The target is the DNA recombination and repair protein Rad51-like C-terminal domain-containing protein from rosids.

Target sequence: MTERFFPTKPSSGGGGNHRRDNLTLLSGPITSGKTSLLFQFAINLATASHVVFICHRKRIESNPPFLSQGLDPSSDAFNRIQMKYVDDDEGLRNYFAAFHLHLHLPAAVVIDDFGDYFTQSNSRTLMNSRARDMAMVRTLALCHNAIVHANKKATCELVLSETSSGDSPRSLFIYKRWIPSIFIIKGSV

Starting minibinder sequence: ETFDTFEELYKKLKKRYDNKISEEELEYLPPALQDIVDALAEFGFDTGDPDDFEEFIREIIENFLA

Modelled complex:
């Protein structure tokens, strides 16, 4: 199950064209294990490639991901995962606005708890929901365009997670504008 | 502000930093900024306070050029 969470791309034998886009959203409730799934994804890629893992420092320190499936902490894969601590949505936008400056592009950028970057700490209370959605639009557009541009040179994937508070991601229509692959983890409800 | 204004700001900053911008970098940033404007319009959002949006664009360009 877990190793199939990030499925192989559809084969060309499917017959239909779809927008080829290396962006994925993993959405689920707070207890769905999204952080551990993202870290396992990063480690699987890091066996042969450089991966950037973006997260809140405070979040990781208080709830470290569980590495369950026989991973050796001293392996070269851990050395290829670059942890990048970003605490607000402006930091995300700055990273992707400067993405072209990387000498060697990562095979993937992973952003843990992407939706949390647009909480009250980064939004005015007078425009909470609308300002949050506008910041998401600005950030996702920069992310998408940076990744699409990078893929002209080498394969680079973007994988995001977000915590849903209902049956679907908050502002799903915004994610759908740029993210073709959205996986929703249903909890026990 | 209008889309023409955002392009004028970009062109002025590009000219100011022309020795630091490659053709590949010019292929990325203008389409990304236009995508933001297009998406905000598609969702029925205004750009907010025009001065805030212009400052956002300026900050993105300056980070791009740093």
């Amino acid at each position: 199950m877990t190793e199939r969470f990030f499925p192989t791309k559809p084969s060309s034998g499917g017959g239909g064209n779809h927008r080829r886009d290396n962006l994925t959203l993993l959405s689920g409730p707070i207890t769905s294990g999204k952080t551990s799934l993202l870290f396992q994804f990063a480690i699987n890629l890091a066996t042969a490639s450089h991966v950037v893992f973006i997260c809140h420092r405070k979040r990781i320190e208080s709830n470290p991901p569980f590495l369950s499936q026989g991973l050796d902490p001293s392996s070269d894969a851990f050395n290829r995962i670059q942890m990048k601590y970003v605490d607000d949505d402006e930091g995300l936008r700055n990273y992707f606005a400067a993405f072209h400056l990387h000498l060697h592009l990562p095979a993937a950028v992973v952003i843990d708890d992407f939706g949390d970057y647009f909480t009250q700490s980064n939004s005015r209370t007078l425009m909470n929901s609308r300002a949050r959605d506008m910041a998401m639009v600005r950030t996702l557009a920069l992310c998408h365009n940076a990744i699409v541009h990078a893929n002209k040179k080498a394969t680079c994937e973007l994988v995001l997670s977000e915590t849903s508070s209902g049956d679907s991601p908050r502002s799903l229509f915004i994610y759908k504008r740029w993210i073709p692959s959205i996986f929703i983890i249903k909890g026990s409800v | 502000e209008t889309f023409d204004t955002f392009e004028e700001l970009y062109k002025k900053l590009k000219k100011r930093y022309d020795n630091k911008i490659s053709e590949e970098e010019l292929e990325y940033l203008p389409p990304a900024l236009q995508d933001i404007v297009d998406a905000l319009a598609e969702f029925g959002f205004d750009t907010g306070d025009p001065d805030d949006f212009e400052e956002f664009i300026r900050e993105i360009i300056e980070n791009f050029l740093a």

Every structure and every change in binding here is a computed prediction, not a measurement.

## Candidate 1

Problem: Are the binder swaps A39V and A66G harmful or helpful?

Solution: Harmful, according to the prediction. Binder A39, in helix 2, rests against target W178, while the binder's last residue, A66, only grazes target L101. The candidate cannot be placed reliably on the target, so its new contacts are unknown. Branched valine may crowd the tryptophan, though neither swap is tested alone. The starting design remains the baseline, the best design so far.

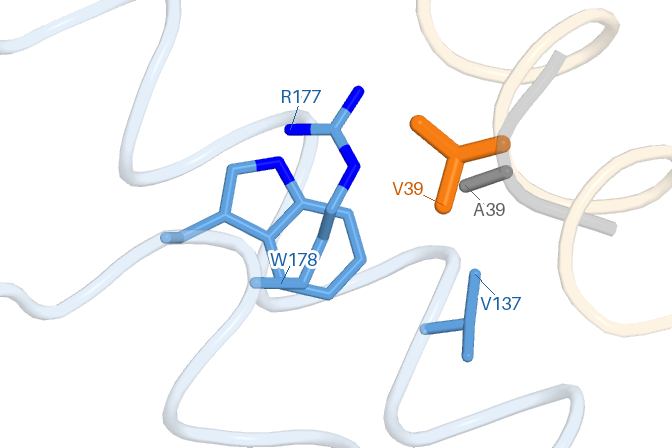
A39V beside target V137, R177 and W178, with the old side chain gray, the new one orange and target residues blue. These views use one predicted model apiece and draw its polar contacts as dashes; the discussion ignores those that don't recur across predictions.

## Candidate 2

Problem: Do D35E and I36K compromise binding relative to the baseline?

Solution: Yes, predicted binding suffers severely. Binder D35 hydrogen-bonds to target N145 and W178 and forms a salt bridge with target R177. Binder I36 lies against target R138, A141 and L142. No dependable pose emerges after the swaps. The longer glutamate could misalign those bonds, and lysine brings positive charge toward an arginine. Both are dropped.

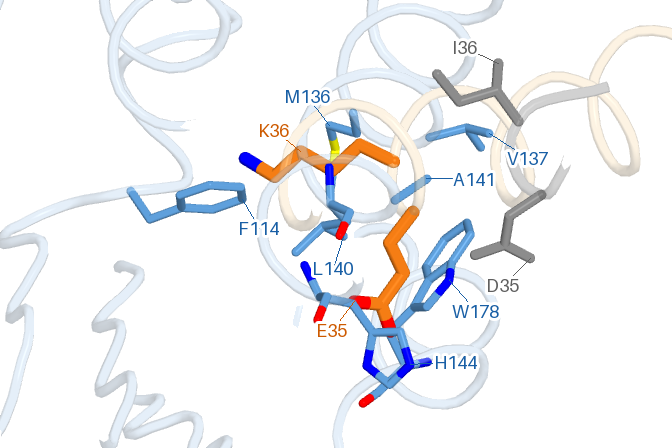
D35E and I36K, overlaid on the baseline pose near target V137, A141, H144 and W178.

## Candidate 3

Problem: Is binding worse or better with Y28Q, I36E, E42Q and F45E?

Solution: Worse, as modelled, and the pose is uncertain. Binder Y28 contacts target N145, A146 and H149, while binder F45 covers target R130, D133 and M134. The swaps remove both rings, put a charge at nonpolar position 36, and neutralize binder E42, the salt-bridge partner of target R177. Any of these could contribute. The baseline stands.

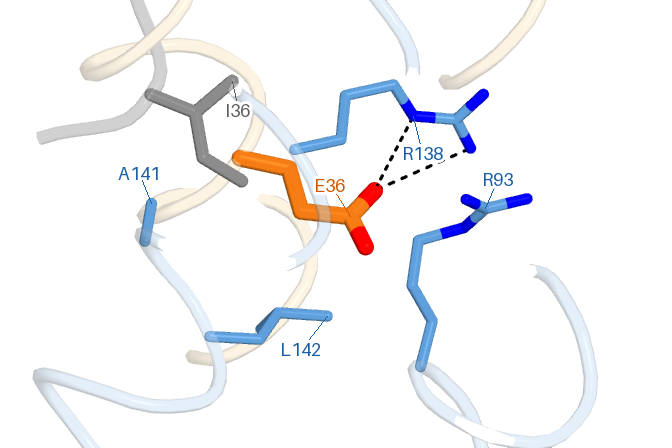
I36E among target R93, R138, A141 and L142.

## Candidate 4

Problem: Could Y28W, G44A, N63L and A66G boost the binder's hold on the target?

Solution: No, they are predicted to reduce binding. Binder Y28 hydrogen-bonds to the backbone of target F96, and binder N63 to target N94. The other two positions make little or no contact. Tryptophan lacks tyrosine's hydroxyl and leucine's side chain cannot hydrogen-bond, so both links may suffer, although no trustworthy pose confirms this. None is kept.

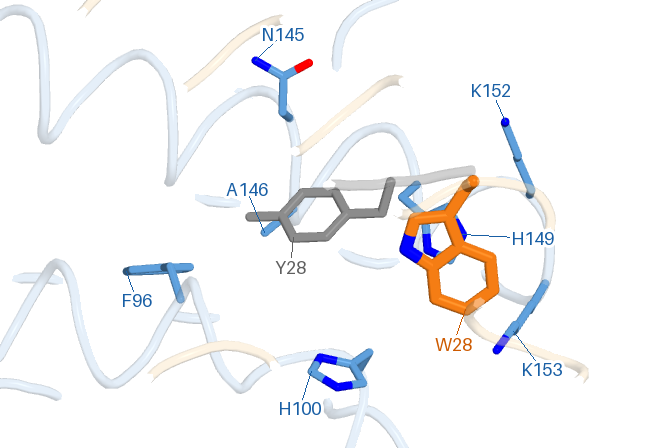
Y28W, overlaid on the baseline pose near target F96, H100, N145 and H149.

## Candidate 5

Problem: Would you expect A39L and T47L to help this binder engage the target?

Solution: No, they are expected to hinder engagement greatly. Binder A39 sits against target W178, and the backbone of binder T47 hydrogen-bonds to target R138. The candidate has no clear placement. Bulk at position 39 is again a suspect, but leucine at 47 might also reshape its loop. The baseline is unchanged.

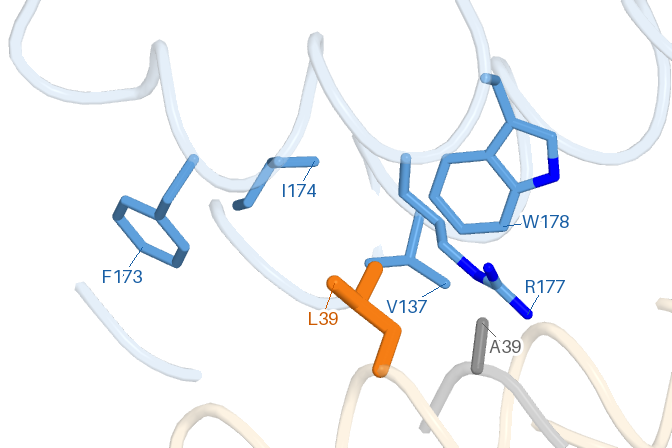
A39L beside target V137, F173, I174, R177 and W178.

## Candidate 6

Problem: Is the pairing of A32R and A39Q harmful or helpful?

Solution: Harmful to computed binding, apparently. Binder A32 and A39 meet target N145 and W178, respectively. Their long replacements yield no convincing complex and are discarded. Perhaps this face of helix 2 lies too close to the target to accommodate them.

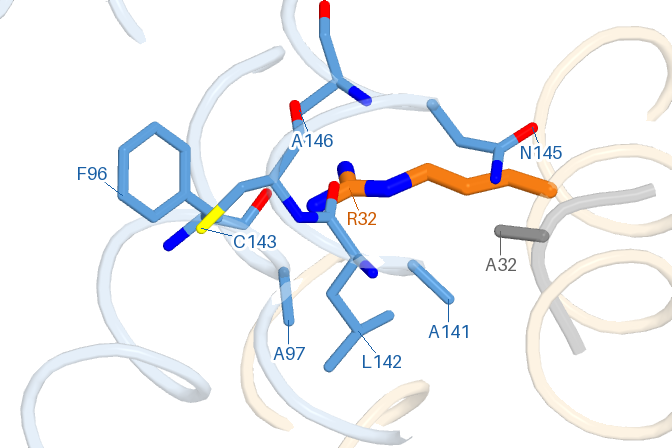
A32R, overlaid on the baseline pose near target A141, L142 and N145.

## Candidate 7

Problem: Do I21G and D52E compromise binding compared with the baseline?

Solution: No, they bring a predicted improvement. Binder position 21 has no lasting target contact before or after. Binder D52, in helix 3, has none either, but E52 forms a salt bridge with target R138. Glutamate's extra methylene plausibly supplies the reach, though the glycine could matter indirectly. Both swaps enter the baseline.

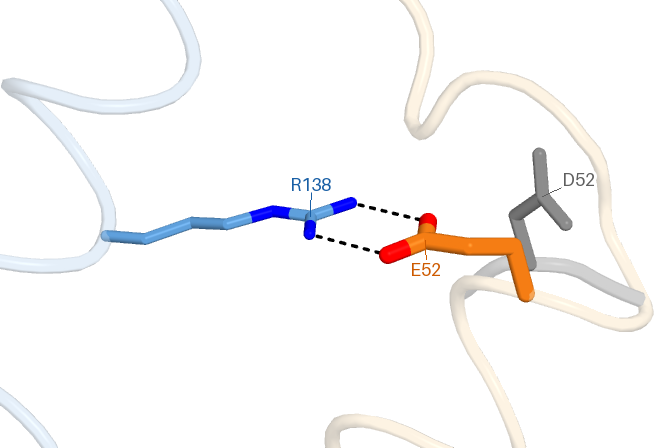
D52E beside target R138.

## Candidate 8

Problem: Is binding worse or better with I36L, E42N, F45Y and F56M?

Solution: Far worse, by prediction, with no reliable pose. In the baseline, binder I36 and F56 both lean on target R138, binder E42 pairs with target R177, and binder F45 covers target R130, D133 and M134. Losing a charge and reshaping the packing could both hurt, but the four swaps cannot be separated. All are set aside.

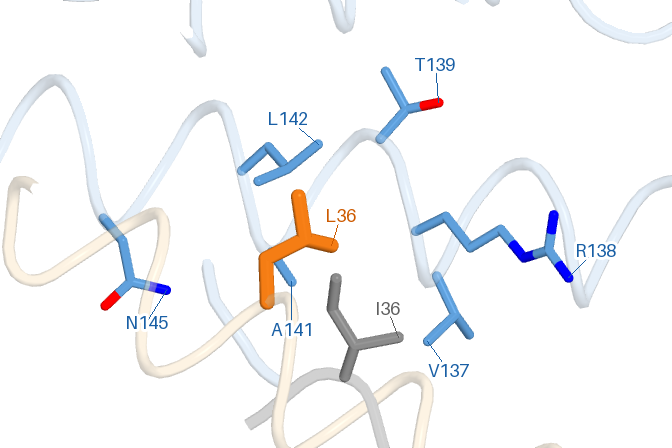
I36L, overlaid on the baseline pose near target R138, A141 and L142.

## Candidate 9

Problem: Could I36L and F56W strengthen the binder's grip?

Solution: No, modelled binding falls sharply. Binder I36 touches target R138 and L142, and binder F56 touches target R93 and R138. Where their replacements sit is unresolved. Leucine's different branching or tryptophan's larger ring may fit poorly around target R138. The baseline stays.

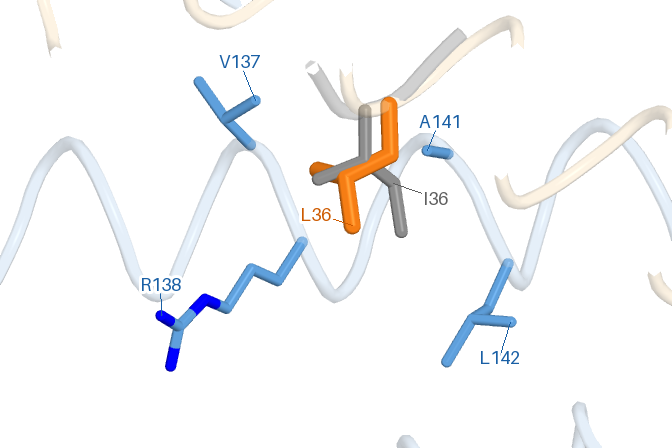
I36L beside target V137, R138, A141 and L142.

## Candidate 10

Problem: Would you expect L40A and F53Y to help the binder engage?

Solution: No, predicted engagement is much poorer. Binder L40 nestles against target M134 and V137, and binder F53 against target R138. The new complex is too uncertain to read. Alanine probably gives up useful hydrophobic contact, and the added hydroxyl may be hard to accommodate. Neither is retained.

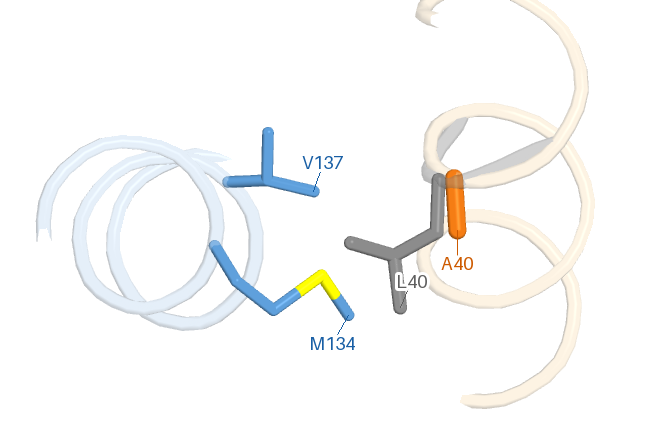
L40A beside target M134 and V137.

## Candidate 11

Problem: Are F43M and E52H harmful or helpful?

Solution: Very harmful, the prediction suggests. Binder F43 contacts target V137, F173, I174 and R177, and binder E52 pairs with target R138. No credible pose shows what replaces these contacts. Histidine lacks the negative charge for that salt bridge, and methionine lacks the ring, so either could be responsible. The baseline holds.

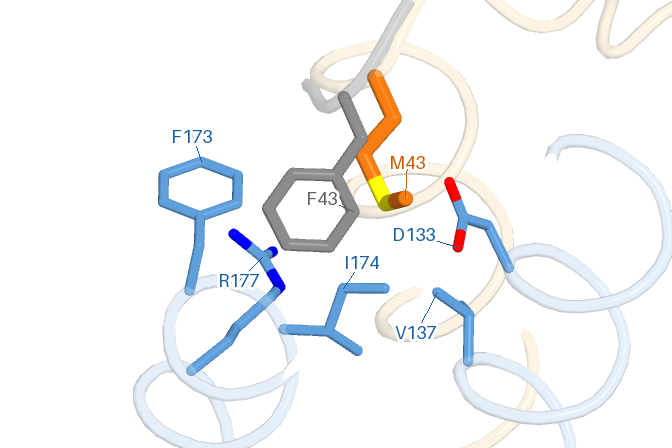
F43M among target D133, V137, F173, I174 and R177.

## Candidate 12

Problem: Do E25L, I36A, A39G and F45Y compromise binding relative to the baseline?

Solution: No, computed binding improves. Binder E25 has no steady contact in the baseline, whereas L25 rests on target A97 and H100. Binder Y45 stays against target R130 and D133, gives up target M134, and adds hydrogen bonds to target D133 and R170, polar partners that suit a hydroxyl. Binder A36 keeps target R138 but loses L142, and binder G39 merely brushes target R177 and W178.

Elsewhere, binder G21 and E24 gain contact with target H100, and binder E27 with target H149. Binder E52 loses its salt bridge to target R138, and binder I60 leaves target A97 and L142. Smaller residues at 36 and 39 may let helix 2 settle differently, though no single swap can claim the gain. All four carry forward.

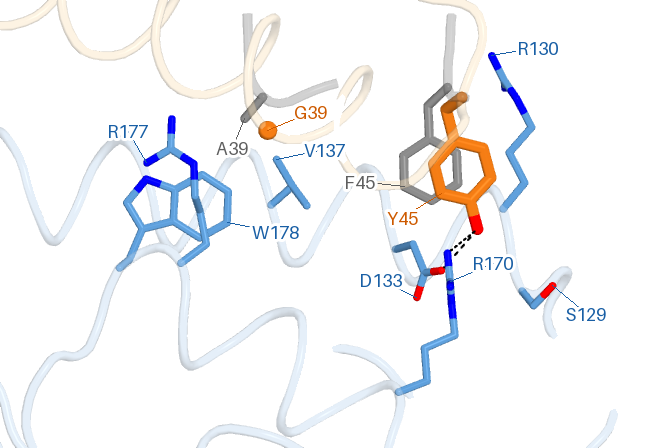
F45Y and A39G with target R130, D133, R170, R177 and W178.

## Candidate 13

Problem: Is binding worse or better with F43M and F56Y?

Solution: Better, as predicted. Binder Y56 preserves the ring's contacts with target R93 and R138 and adds a hydrogen bond to the latter's backbone. Binder M43 touches target D133 and I174, a narrower patch than phenylalanine covers. Binder E42 gains packing against target R177, while binder D35 loses its contact with target A141 and its hydrogen bond to target W178.

F43M also appears in candidate 11, so its effect may depend on its surroundings, or its companion swap may decide each result. Both swaps join the baseline.

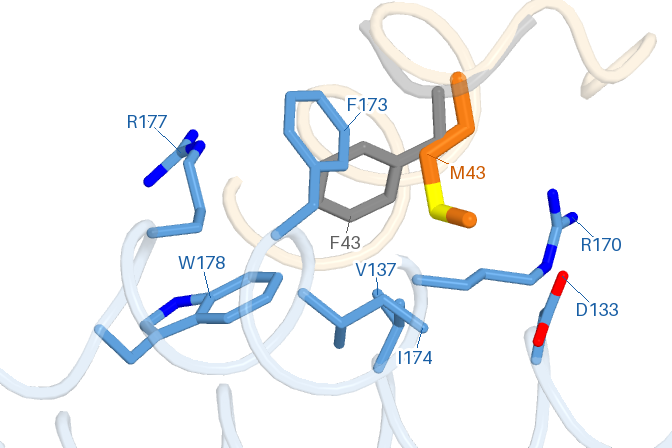
F43M among target D133, V137, F173, I174, R177 and W178.

## Candidate 14

Problem: Could E62R and N63L boost the binder's affinity?

Solution: No, predicted affinity drops steeply. Binder position 62 makes no stable target contact in either form. Binder N63 hydrogen-bonds to target E90 and N94, whereas L63 only lies against the latter. Farther away, hydrogen bonds from binder G21 to target H100 and from binder E24 to target H149 disappear. Together with candidate 4, this suggests that position 63 needs a polar group. Both swaps are left behind.

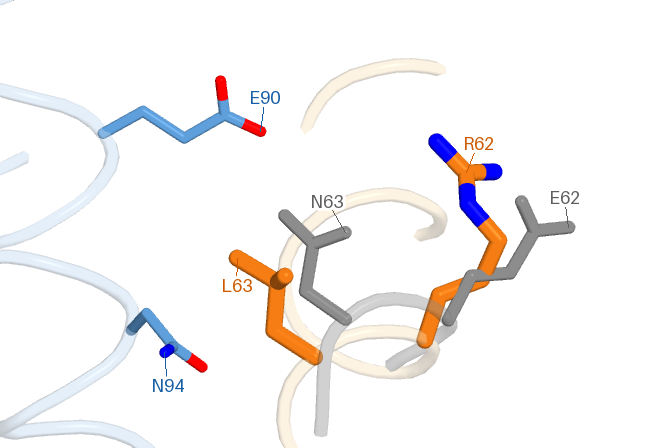
N63L and E62R with target E90 and N94.

## Candidate 15

Problem: Would you expect T5Q and D38Q to help engagement?

Solution: No, they are predicted to hinder it badly. Binder position 5, in helix 1, has no steady target contact either way, and position 38 only skims target R177 before and after. These contacts do not explain so large a loss. The effect may be indirect, since binder E24 loses its hydrogen bond to target H149, and binder A36 and E42 lose packing against target R138 and R177, respectively. The baseline remains.

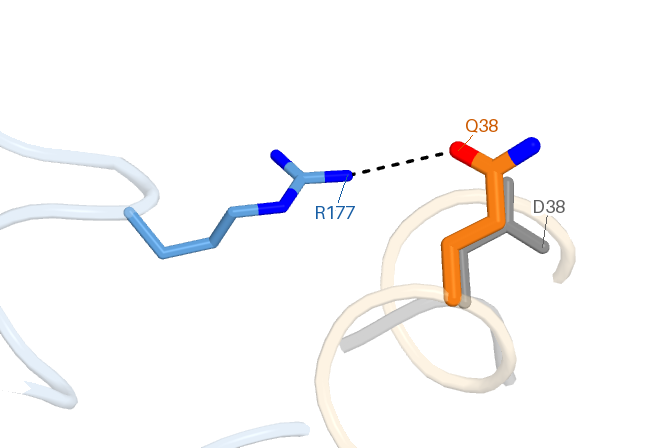
D38Q beside target R177.

## Candidate 16

Problem: Are E24Y, E42L, Y45F and D46E harmful or helpful?

Solution: Strongly harmful, in the computed comparison. Binder E24 and E42 form salt bridges with target K153 and R177, respectively. Binder Y45 hydrogen-bonds to target D133 and R170, and binder D46 makes a backbone hydrogen bond with target R130. The candidate's placement is unclear, but removing two charges and the hydroxyl at 45 plausibly undoes much of this network. None is adopted.

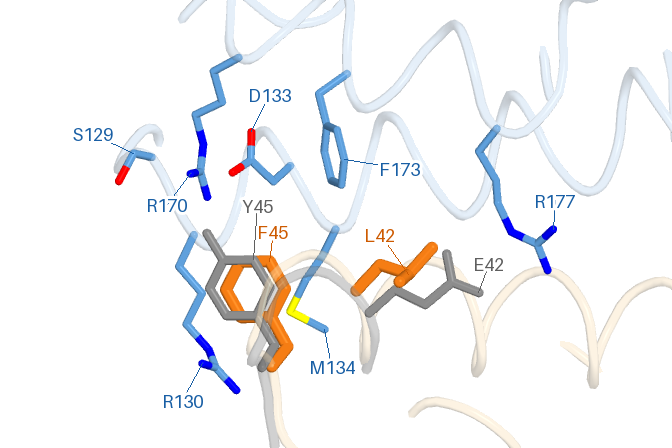
Y45F and E42L with target R130, D133, R170 and R177.

## What the predictions favor

Candidate 13 is the best design overall, with far better predicted binding than the start. It carries I21G, E25L, I36A, A39G, F43M, F45Y, D52E and F56Y.

Final sequence: ETFDTFEELYKKLKKRYDNKGSEELLEYLPPALQDAVDGLAEMGYDTGDPDEFEEYIREIIENFLA

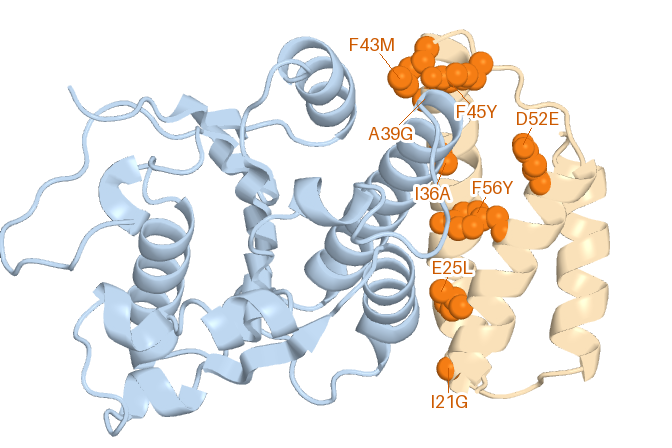
The whole final complex, with the target pale blue, the binder pale orange and side chains that differ from the start as orange spheres.

The predictions favor tyrosines that both pack and hydrogen-bond: binder Y28 near target F96 and H100, binder Y45 at target D133 and R170, and binder Y56 at target R138. They favor acidic residues at binder positions 24, 42, 52 and 59, which in the final model pair with target K153, R177, R130 and R93, respectively. Binder D35 and N63 supply hydrogen bonds to target asparagines, while binder L25, L40, M43 and F64 provide nonpolar contact.

Because every candidate combines swaps, preferences at single positions remain inferences. On that footing, the predictions favor small residues at binder positions 32, 36 and 39, and disfavor adding bulk or charge there, trimming L40, neutralizing E24 or E42, or making position 63 nonpolar.